Biochemist: Which surface does this minibinder cover on its target, a sensor histidine kinase from Actinomycetes, or perhaps one domain of it?

The target sequence is MVLTKPEPAQVGAQWYRERMLWNTAVAGGSIVLSLGGGLVAFETTASLLLRARKVMEDSGIEMPPTVLDRRGRTAVVLAESDGAVLGQCQMPGGVRYLMAPSTVELPVVHVAAAAQDRSWVRCPKADDRRLPSASSVLAALIAVVPPGLRPARPVTAAARTRTLIG

The starting design is MSEEEKAEKRLDELLEEREKVLEEGKKDPKKAEKEAKKILKEAEKIVKKFPELDGMLIKMTFMLLMFLKESNN

Predicted structure:
């Protein structure tokens, strides 16, 4: 017996948990994905990611699941963590690397993009058993960043100084 | 309502219309592509006047490109 009707966000969070095995919860009517367990993300501008999409496609890498905000300014693209991209790596200008304990707000499934603050432009699908590596996504972003915004040092396992730029 | 707020409201309406066109057009992707491109051209005119809304145009472009990839595969 159900004492209350399930809210769309609760249904959506359960959908992500069941279909993707993602760690999702509801906070303030939104679905919140907790990064970790091999799941990381990059936050960047939608325009930069649109250009990086072509680089990934040309390299045979399917664009990962990607969320845009309502105004299409900010994109969050999911990736699989690897040892080559660390939290202290220098990111290109306009790119943030997100890892545990960070969270990502996800769209409520079956709700129109115009009716909510987040929307998938590349929706997760059942055959997303592995995501592209963080290194591959970062390489595509670096390839399309204007020269003045590229990191001063290569993204490698070598020691480096990191300045967090907003 | 400011002119920018009116423009954003119109872009939201175009986004909703485009979602319907692409969803209903899965059975006829070439017709859906043509209609979605027409909507995109109207959005381009609005963004030319209000460049701070460029992200909404980028969003529409992303969605069209993903639709086309899915239709061709």

Structural biologist: The binder's third helix lies across a largely hydrophobic patch that includes the target's Leu49, Leu50, Leu68 and Val121. Its first helix faces two target loops, one carrying Arg70 and Arg71, the other Ala113. Every structure and outcome here is a computed prediction, not an assay result.

Biochemist: Explain what E8W does to binding.

Structural biologist: It severely impairs predicted binding. Glu8, in the binder's first helix, forms a salt bridge with the target's Arg71. Tryptophan replaces that charge with a bulky ring, and no reliable pose emerges. We keep the starting sequence as the working design.

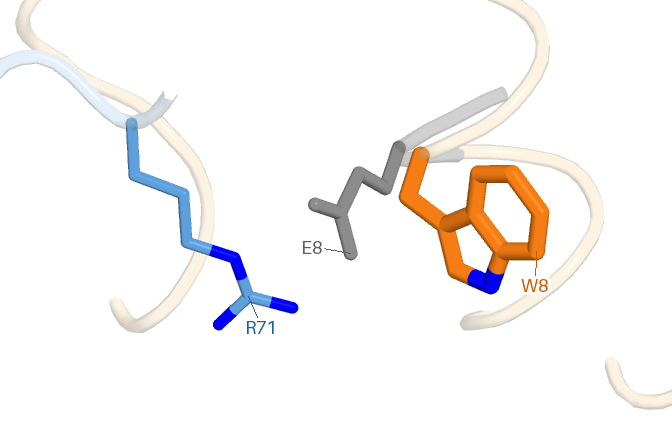
E8W laid onto the earlier pose near the target's Arg71, with the old side chain gray, the new one orange and target residues blue. Dashes in these pictures mark polar contacts in a single prediction; a bond that most other predictions lack is treated as absent in the text.

Biochemist: Does E19L/F62Y raise, lower or preserve binding?

Structural biologist: It lowers it sharply in the prediction, leaving no trustworthy pose. The binder's Glu19 hydrogen-bonds to the backbone of the target's Ala113, which a leucine side chain cannot do. The binder's Phe62 sits in the hydrophobic patch, where tyrosine might bury an unpartnered hydroxyl. Either could be responsible.

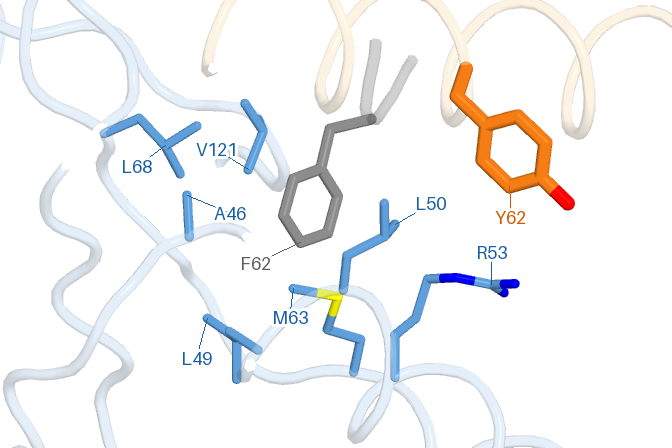
F62Y laid onto the earlier pose among the target's Leu49, Leu50, Arg53 and Val121.

Biochemist: Is binding gained or reduced with F62L?

Structural biologist: Gained, by the prediction, so this becomes the working design. Leucine keeps the phenylalanine's contacts with the target's Leu49, Leu50, Met63 and Val121, but gives up Arg53 and Leu68. Elsewhere, the binder's Ile58 reaches the target's Leu50 and its Glu8 adds a salt bridge to Arg70, though its Glu19 loses the hydrogen bond. The smaller side chain may let the helices settle more comfortably.

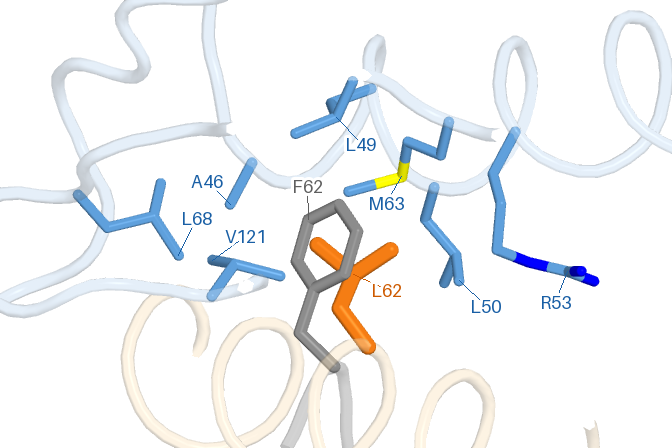
F62L among the target's Leu49, Leu50, Met63 and Val121.

Biochemist: Is the E8D/K59E mutant worse at binding than the working design?

Structural biologist: Yes, it is predicted to be far worse, with no dependable pose. Aspartate keeps the charge of the binder's Glu8 but may fall short of the two arginines. The binder's Lys59 lies against the target's Leu68 and hydrogen-bonds to its Ser119; glutamate shortens that side chain and reverses its charge. The two effects can't be separated.

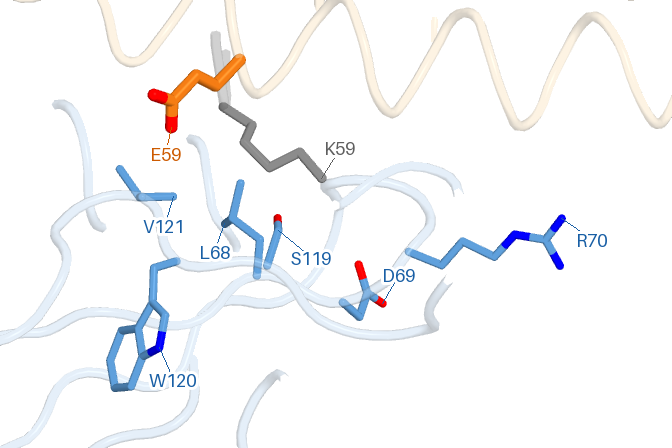
K59E near the target's Leu68, Arg70 and Ser119.

Biochemist: What's the likely effect of K59R/K69Y?

Structural biologist: Likely a large loss in binding, and the placement becomes uncertain. Arginine keeps the charge of the binder's Lys59, but its broad tip may not fit beside the target's Leu68 and Ser119. Tyrosine cannot replace the salt bridge from the binder's Lys69 to the target's Glu57. Neither is tested alone.

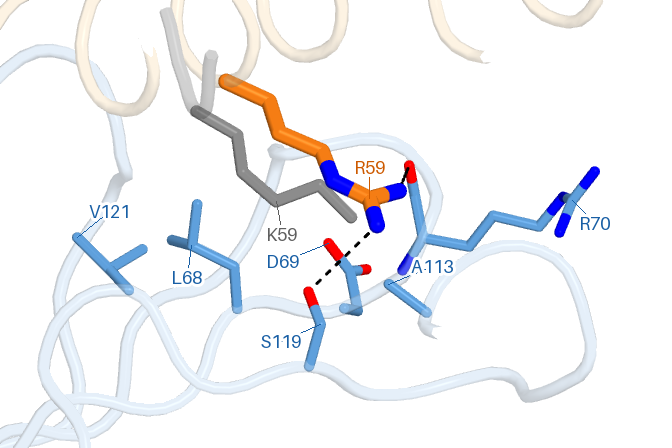
K59R near the target's Leu68, Ser119 and Val121.

Biochemist: Explain what L15F/L65T does.

Structural biologist: It impairs computed binding. In the binder's first helix, Leu15 only grazes the target's Ala113, whereas phenylalanine rests on Ala113 and Ser119. In the third, Leu65 lies along the target's Arg53, which threonine hardly reaches. Threonine also suits helices less well, so its cost may outweigh the added contact.

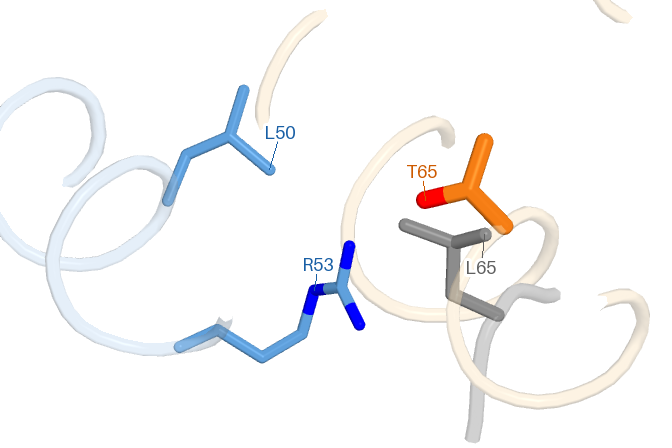
L65T beside the target's Leu50 and Arg53.

Biochemist: Does G55L raise, lower or preserve binding?

Structural biologist: It lowers predicted binding greatly. Gly55, in the binder's third helix, just brushes the target's Ala46, Arg71 and Gly72. Leucine gives no convincing pose, which suggests that the backbones pass too closely for a bulky side chain.

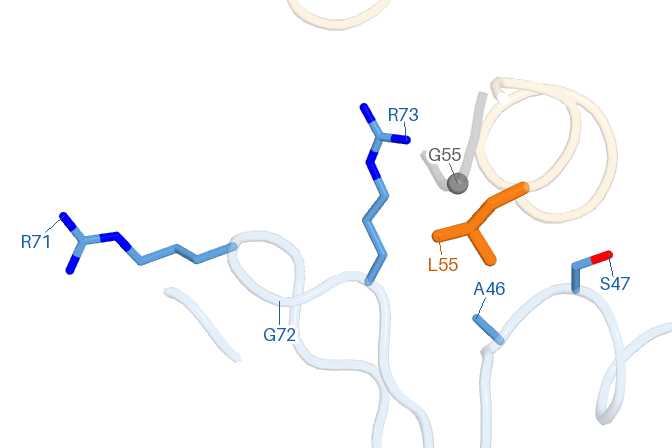
G55L near the target's Ala46, Arg71 and Gly72.

Biochemist: With E8Q, is binding gained or reduced?

Structural biologist: Reduced, in the model. Glutamine is about the size of glutamate and rests against the target's Arg71, but the salt bridges to Arg70 and Arg71 are gone. The binder's Glu4 also loses its bridge, and the return of its Glu19 hydrogen bond doesn't compensate. Charge itself appears to matter at position 8.

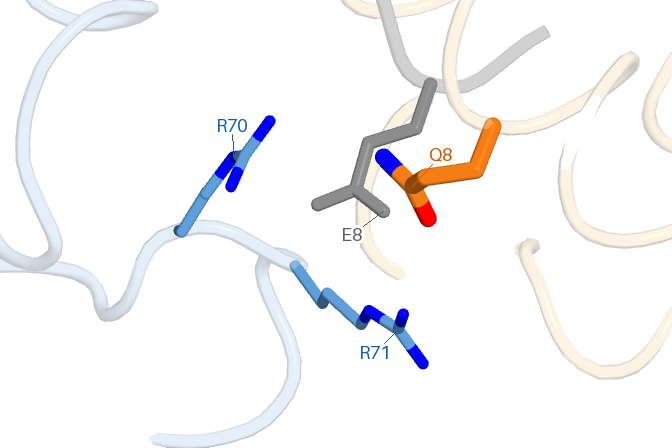
E8Q beside the target's Arg70 and Arg71.

Biochemist: Does E8Q/M56L bind worse than the working design?

Structural biologist: Yes, worse, as computed. The binder again loses its salt bridges from positions 4 and 8. Its Leu56 behaves like the methionine, lying against the target's Arg71 and sharing a backbone-to-backbone hydrogen bond with it. Since E8Q alone is also a loss, there is no clear case against the leucine.

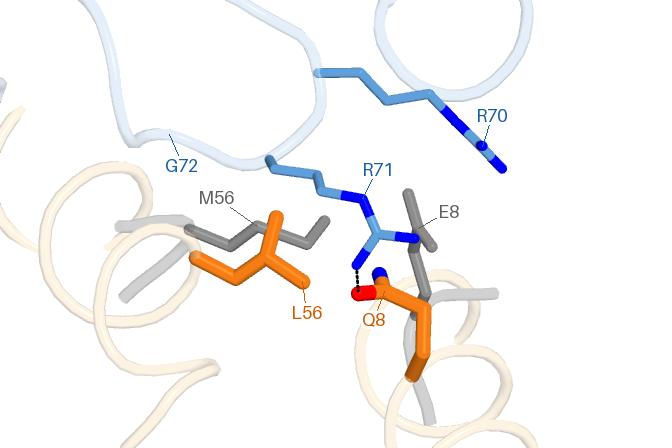
M56L and E8Q near the target's Arg70, Arg71 and Gly72.

Biochemist: What should I expect from L62F/M66G?

Structural biologist: Expect a large loss in binding, with no credible pose. Position 62 returns to the less favored phenylalanine, while glycine removes the packing of the binder's Met66 against the target's Arg53 and Met63 and may loosen the helix. The starting design docks with Phe62, so I suspect the glycine, though it isn't tested alone.

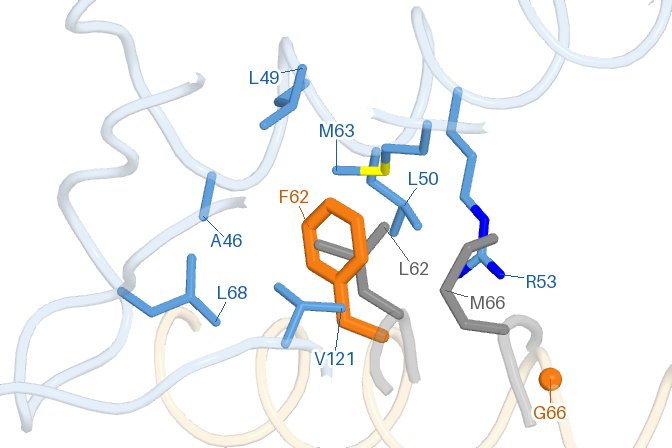
L62F and M66G near the target's Leu50, Arg53, Met63 and Val121.

Biochemist: Explain how D12M affects binding.

Structural biologist: It leaves predicted binding about unchanged, and we keep Asp12. Methionine trades the binder's salt bridge to the target's Arg70 for packing against it. The binder's Glu4 and Glu8 also lose bridges, but its Glu16 and Glu19 gain contacts along the target's Ala112 to Ala114. The changes seem to cancel.

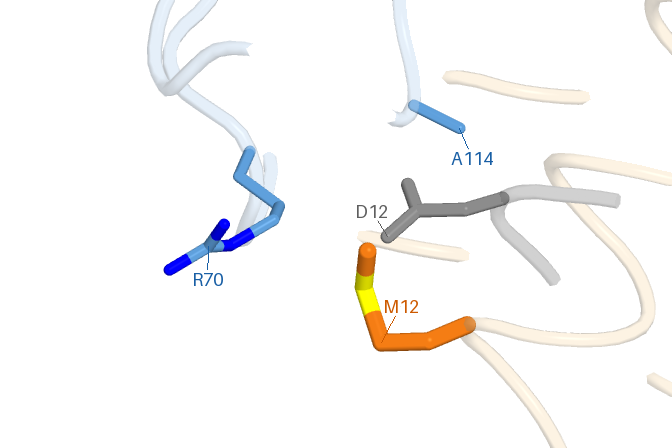
D12M near the target's Arg70 and Ala114.

Biochemist: Does L65R raise, lower or preserve it?

Structural biologist: Lowers it, in the prediction. Like leucine, the new arginine lies against the target's Arg53, and it adds a hydrogen bond involving backbone, but it puts two positive charges close together. Repulsion plausibly outweighs the new contacts, including the binder's Thr61 against the target's Leu50.

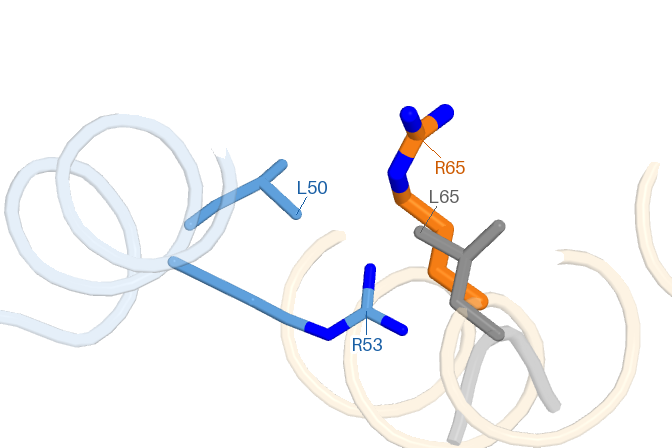
L65R beside the target's Leu50 and Arg53.

Biochemist: Is binding gained or reduced with E4D/E52D?

Structural biologist: Greatly reduced, by the computation, with no reliable pose. The binder's Glu4 pairs with the target's Arg71, while its Glu52, in a loop, only skims Arg71 and Arg73. Both mutations keep the charge and shorten the reach, but those contacts hardly explain so large a drop.

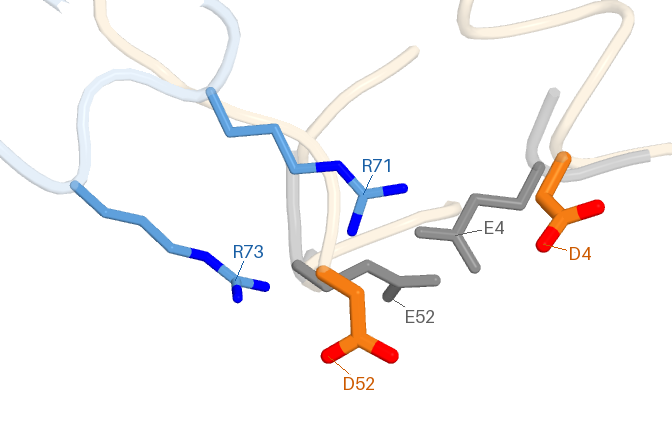
E4D and E52D laid onto the earlier pose near the target's Arg71 and Arg73.

Biochemist: Is I58Q worse than the working design?

Structural biologist: Yes, far worse in predicted binding, and its placement is unresolved. Ile58, in the binder's third helix, nestles against the target's Ala46, Ser47 and Leu50. Glutamine would put a polar amide on that mostly nonpolar surface, probably without partners to replace the water it sheds.

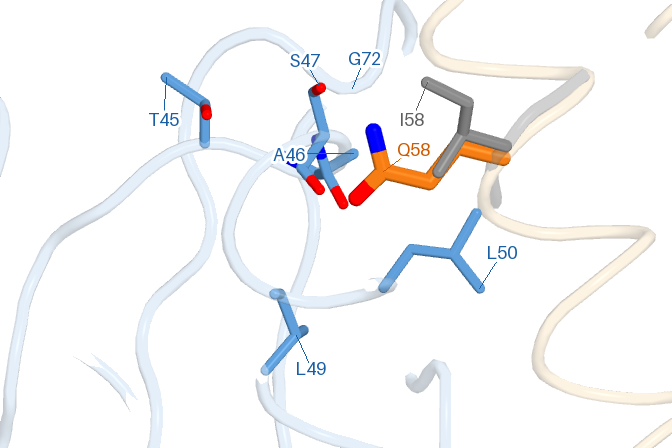
I58Q laid onto the earlier pose near the target's Ala46, Ser47 and Leu50.

Biochemist: What's the likely effect of L15F/R18Q?

Structural biologist: Likely a gain in binding, and both mutations enter the working design. The binder's Phe15 covers the target's Ala113 and Ala114, where leucine made only glancing contact. Its Glu16 and Glu19 also engage that loop, restoring the hydrogen bond to Ala113, although its Lys59 lets go of the target's Ser119. Neither Arg18 nor Gln18 of the binder steadily touches the target. The ring is a plausible cause, but it lost when paired with L65T and never appears alone.

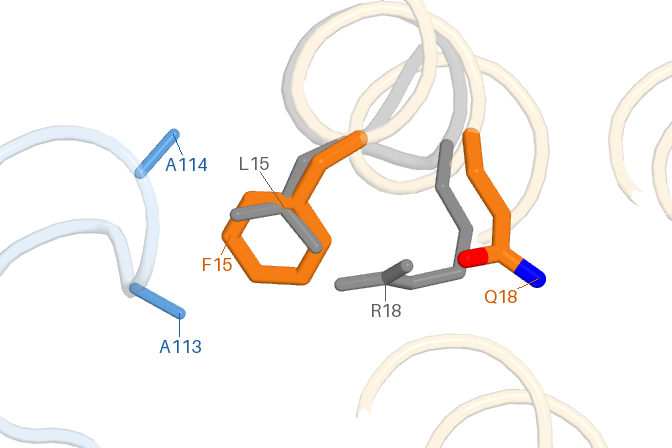
L15F and R18Q near the target's Ala113 and Ala114, with the old binder laid onto the new pose.

Biochemist: Explain what D12Y/G55Y does.

Structural biologist: It badly impairs modelled binding, leaving no trustworthy pose. One tyrosine removes the salt bridge from the binder's Asp12 to the target's Arg70; the other puts a ring where the binder's Gly55 skims the target's Arg71 and Gly72. Since D12M is tolerated and G55L is not, crowding at position 55 is the likelier cause.

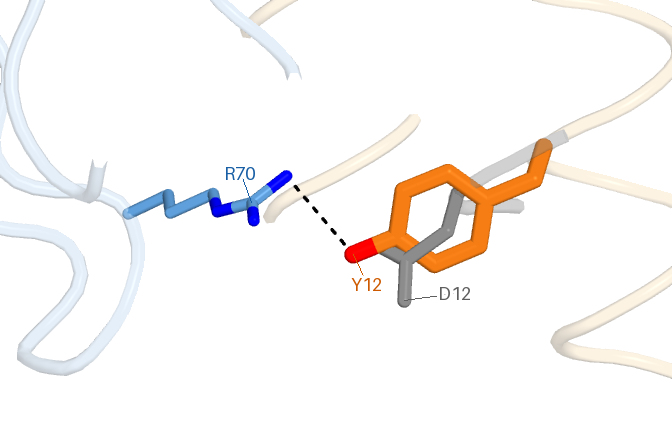
D12Y beside the target's Arg70.

Biochemist: Does M63F raise, lower or preserve binding?

Structural biologist: It raises predicted binding, and we carry it forward. The binder's own Met63, in the third helix, has no steady contact with the target. Phenylalanine reaches the target's Ala113 and Val121, apparently filling an unused nonpolar space with a rigid ring.

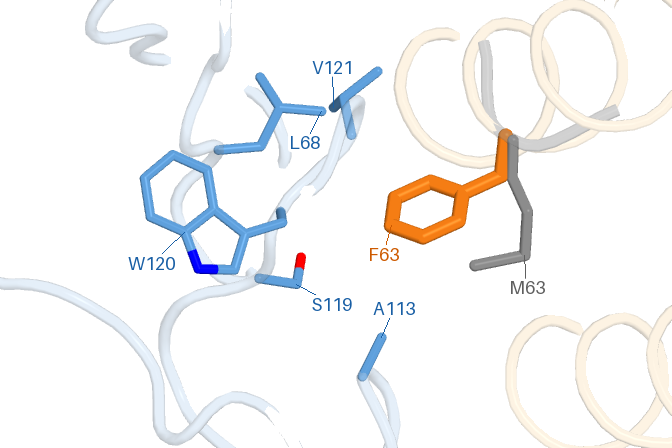
M63F near the target's Leu68, Ala113 and Val121.

Biochemist: Is binding gained or reduced with E8F?

Structural biologist: Heavily reduced, in the prediction, with no convincing pose. The binder's Glu8 bridges the target's Arg70 and Arg71. An aromatic ring can stack on arginine, but here, as with tryptophan, it seems a poor substitute for a carboxylate.

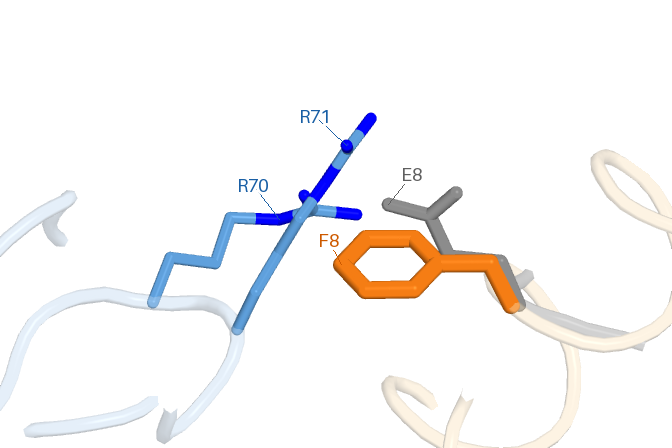
E8F laid onto the earlier pose beside the target's Arg70 and Arg71.

Biochemist: Is F63L worse at binding than the working design?

Structural biologist: Yes, it is predicted to be worse. The binder's Phe63 packs against the target's Ala113 and Val121, while leucine only grazes Trp120 and Val121. The binder's first helix also loses contacts with the target's Ala112 and Ala114. Hydrophobicity alone seems insufficient without the ring's size and shape.

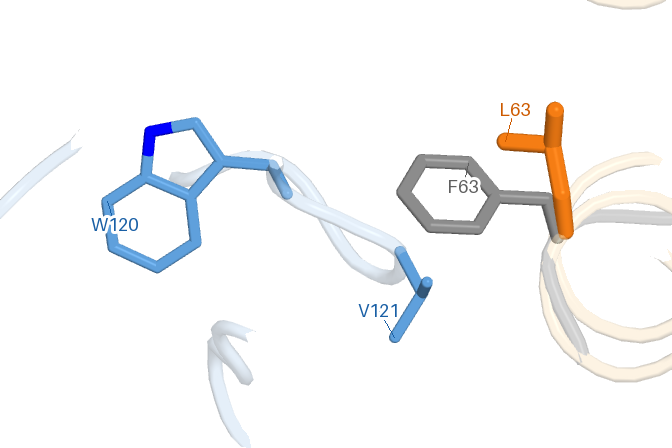
F63L near the target's Trp120 and Val121, with the old binder laid onto the new pose.

Biochemist: Which design comes out best overall?

Structural biologist: The one carrying L15F/R18Q/F62L/M63F. Its predicted binding is far better than the starting design's, and its interface is modelled with confidence.

Its sequence is MSEEEKAEKRLDELFEEQEKVLEEGKKDPKKAEKEAKKILKEAEKIVKKFPELDGMLIKMTLFLLMFLKESNN

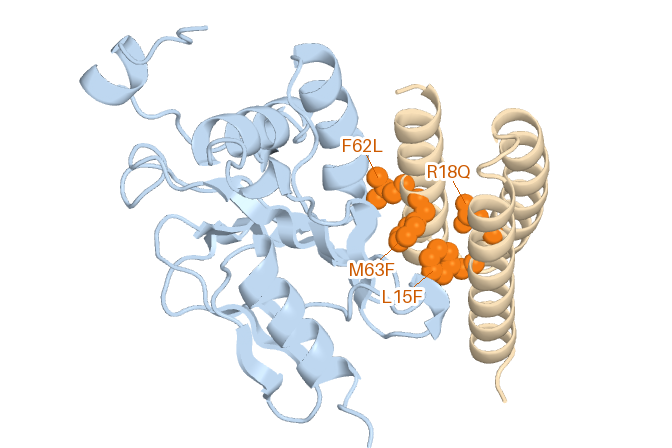
The final complex, with the target pale blue, the binder pale orange and side chains that differ from the start as orange spheres.

Biochemist: So what does this target want from a binder?

Structural biologist: The predictions favor a closely fitted nonpolar center on the binder's third helix: isoleucine at 58 against the target's Ala46 and Leu50, leucine rather than a ring at 62, and phenylalanine at 63 against the target's Ala113 and Val121. Glycine at 55 seems to allow a close approach, and leucine at 65 suits the target's Arg53.

On the first helix they favor glutamate at 8, facing the target's Arg70 and Arg71, while position 12 accepts aspartate or methionine. The best design also lays Phe15, Glu16 and Glu19 along the target's alanine-rich loop and retains its Glu4, Lys59, Met66 and Lys69, though the evidence for these comes from paired mutations or contacts alone.

They argue against neutralizing position 8, adding bulk at 55, making 58 polar, shrinking the ring at 63, or placing a positive charge at 65 beside the target's Arg53.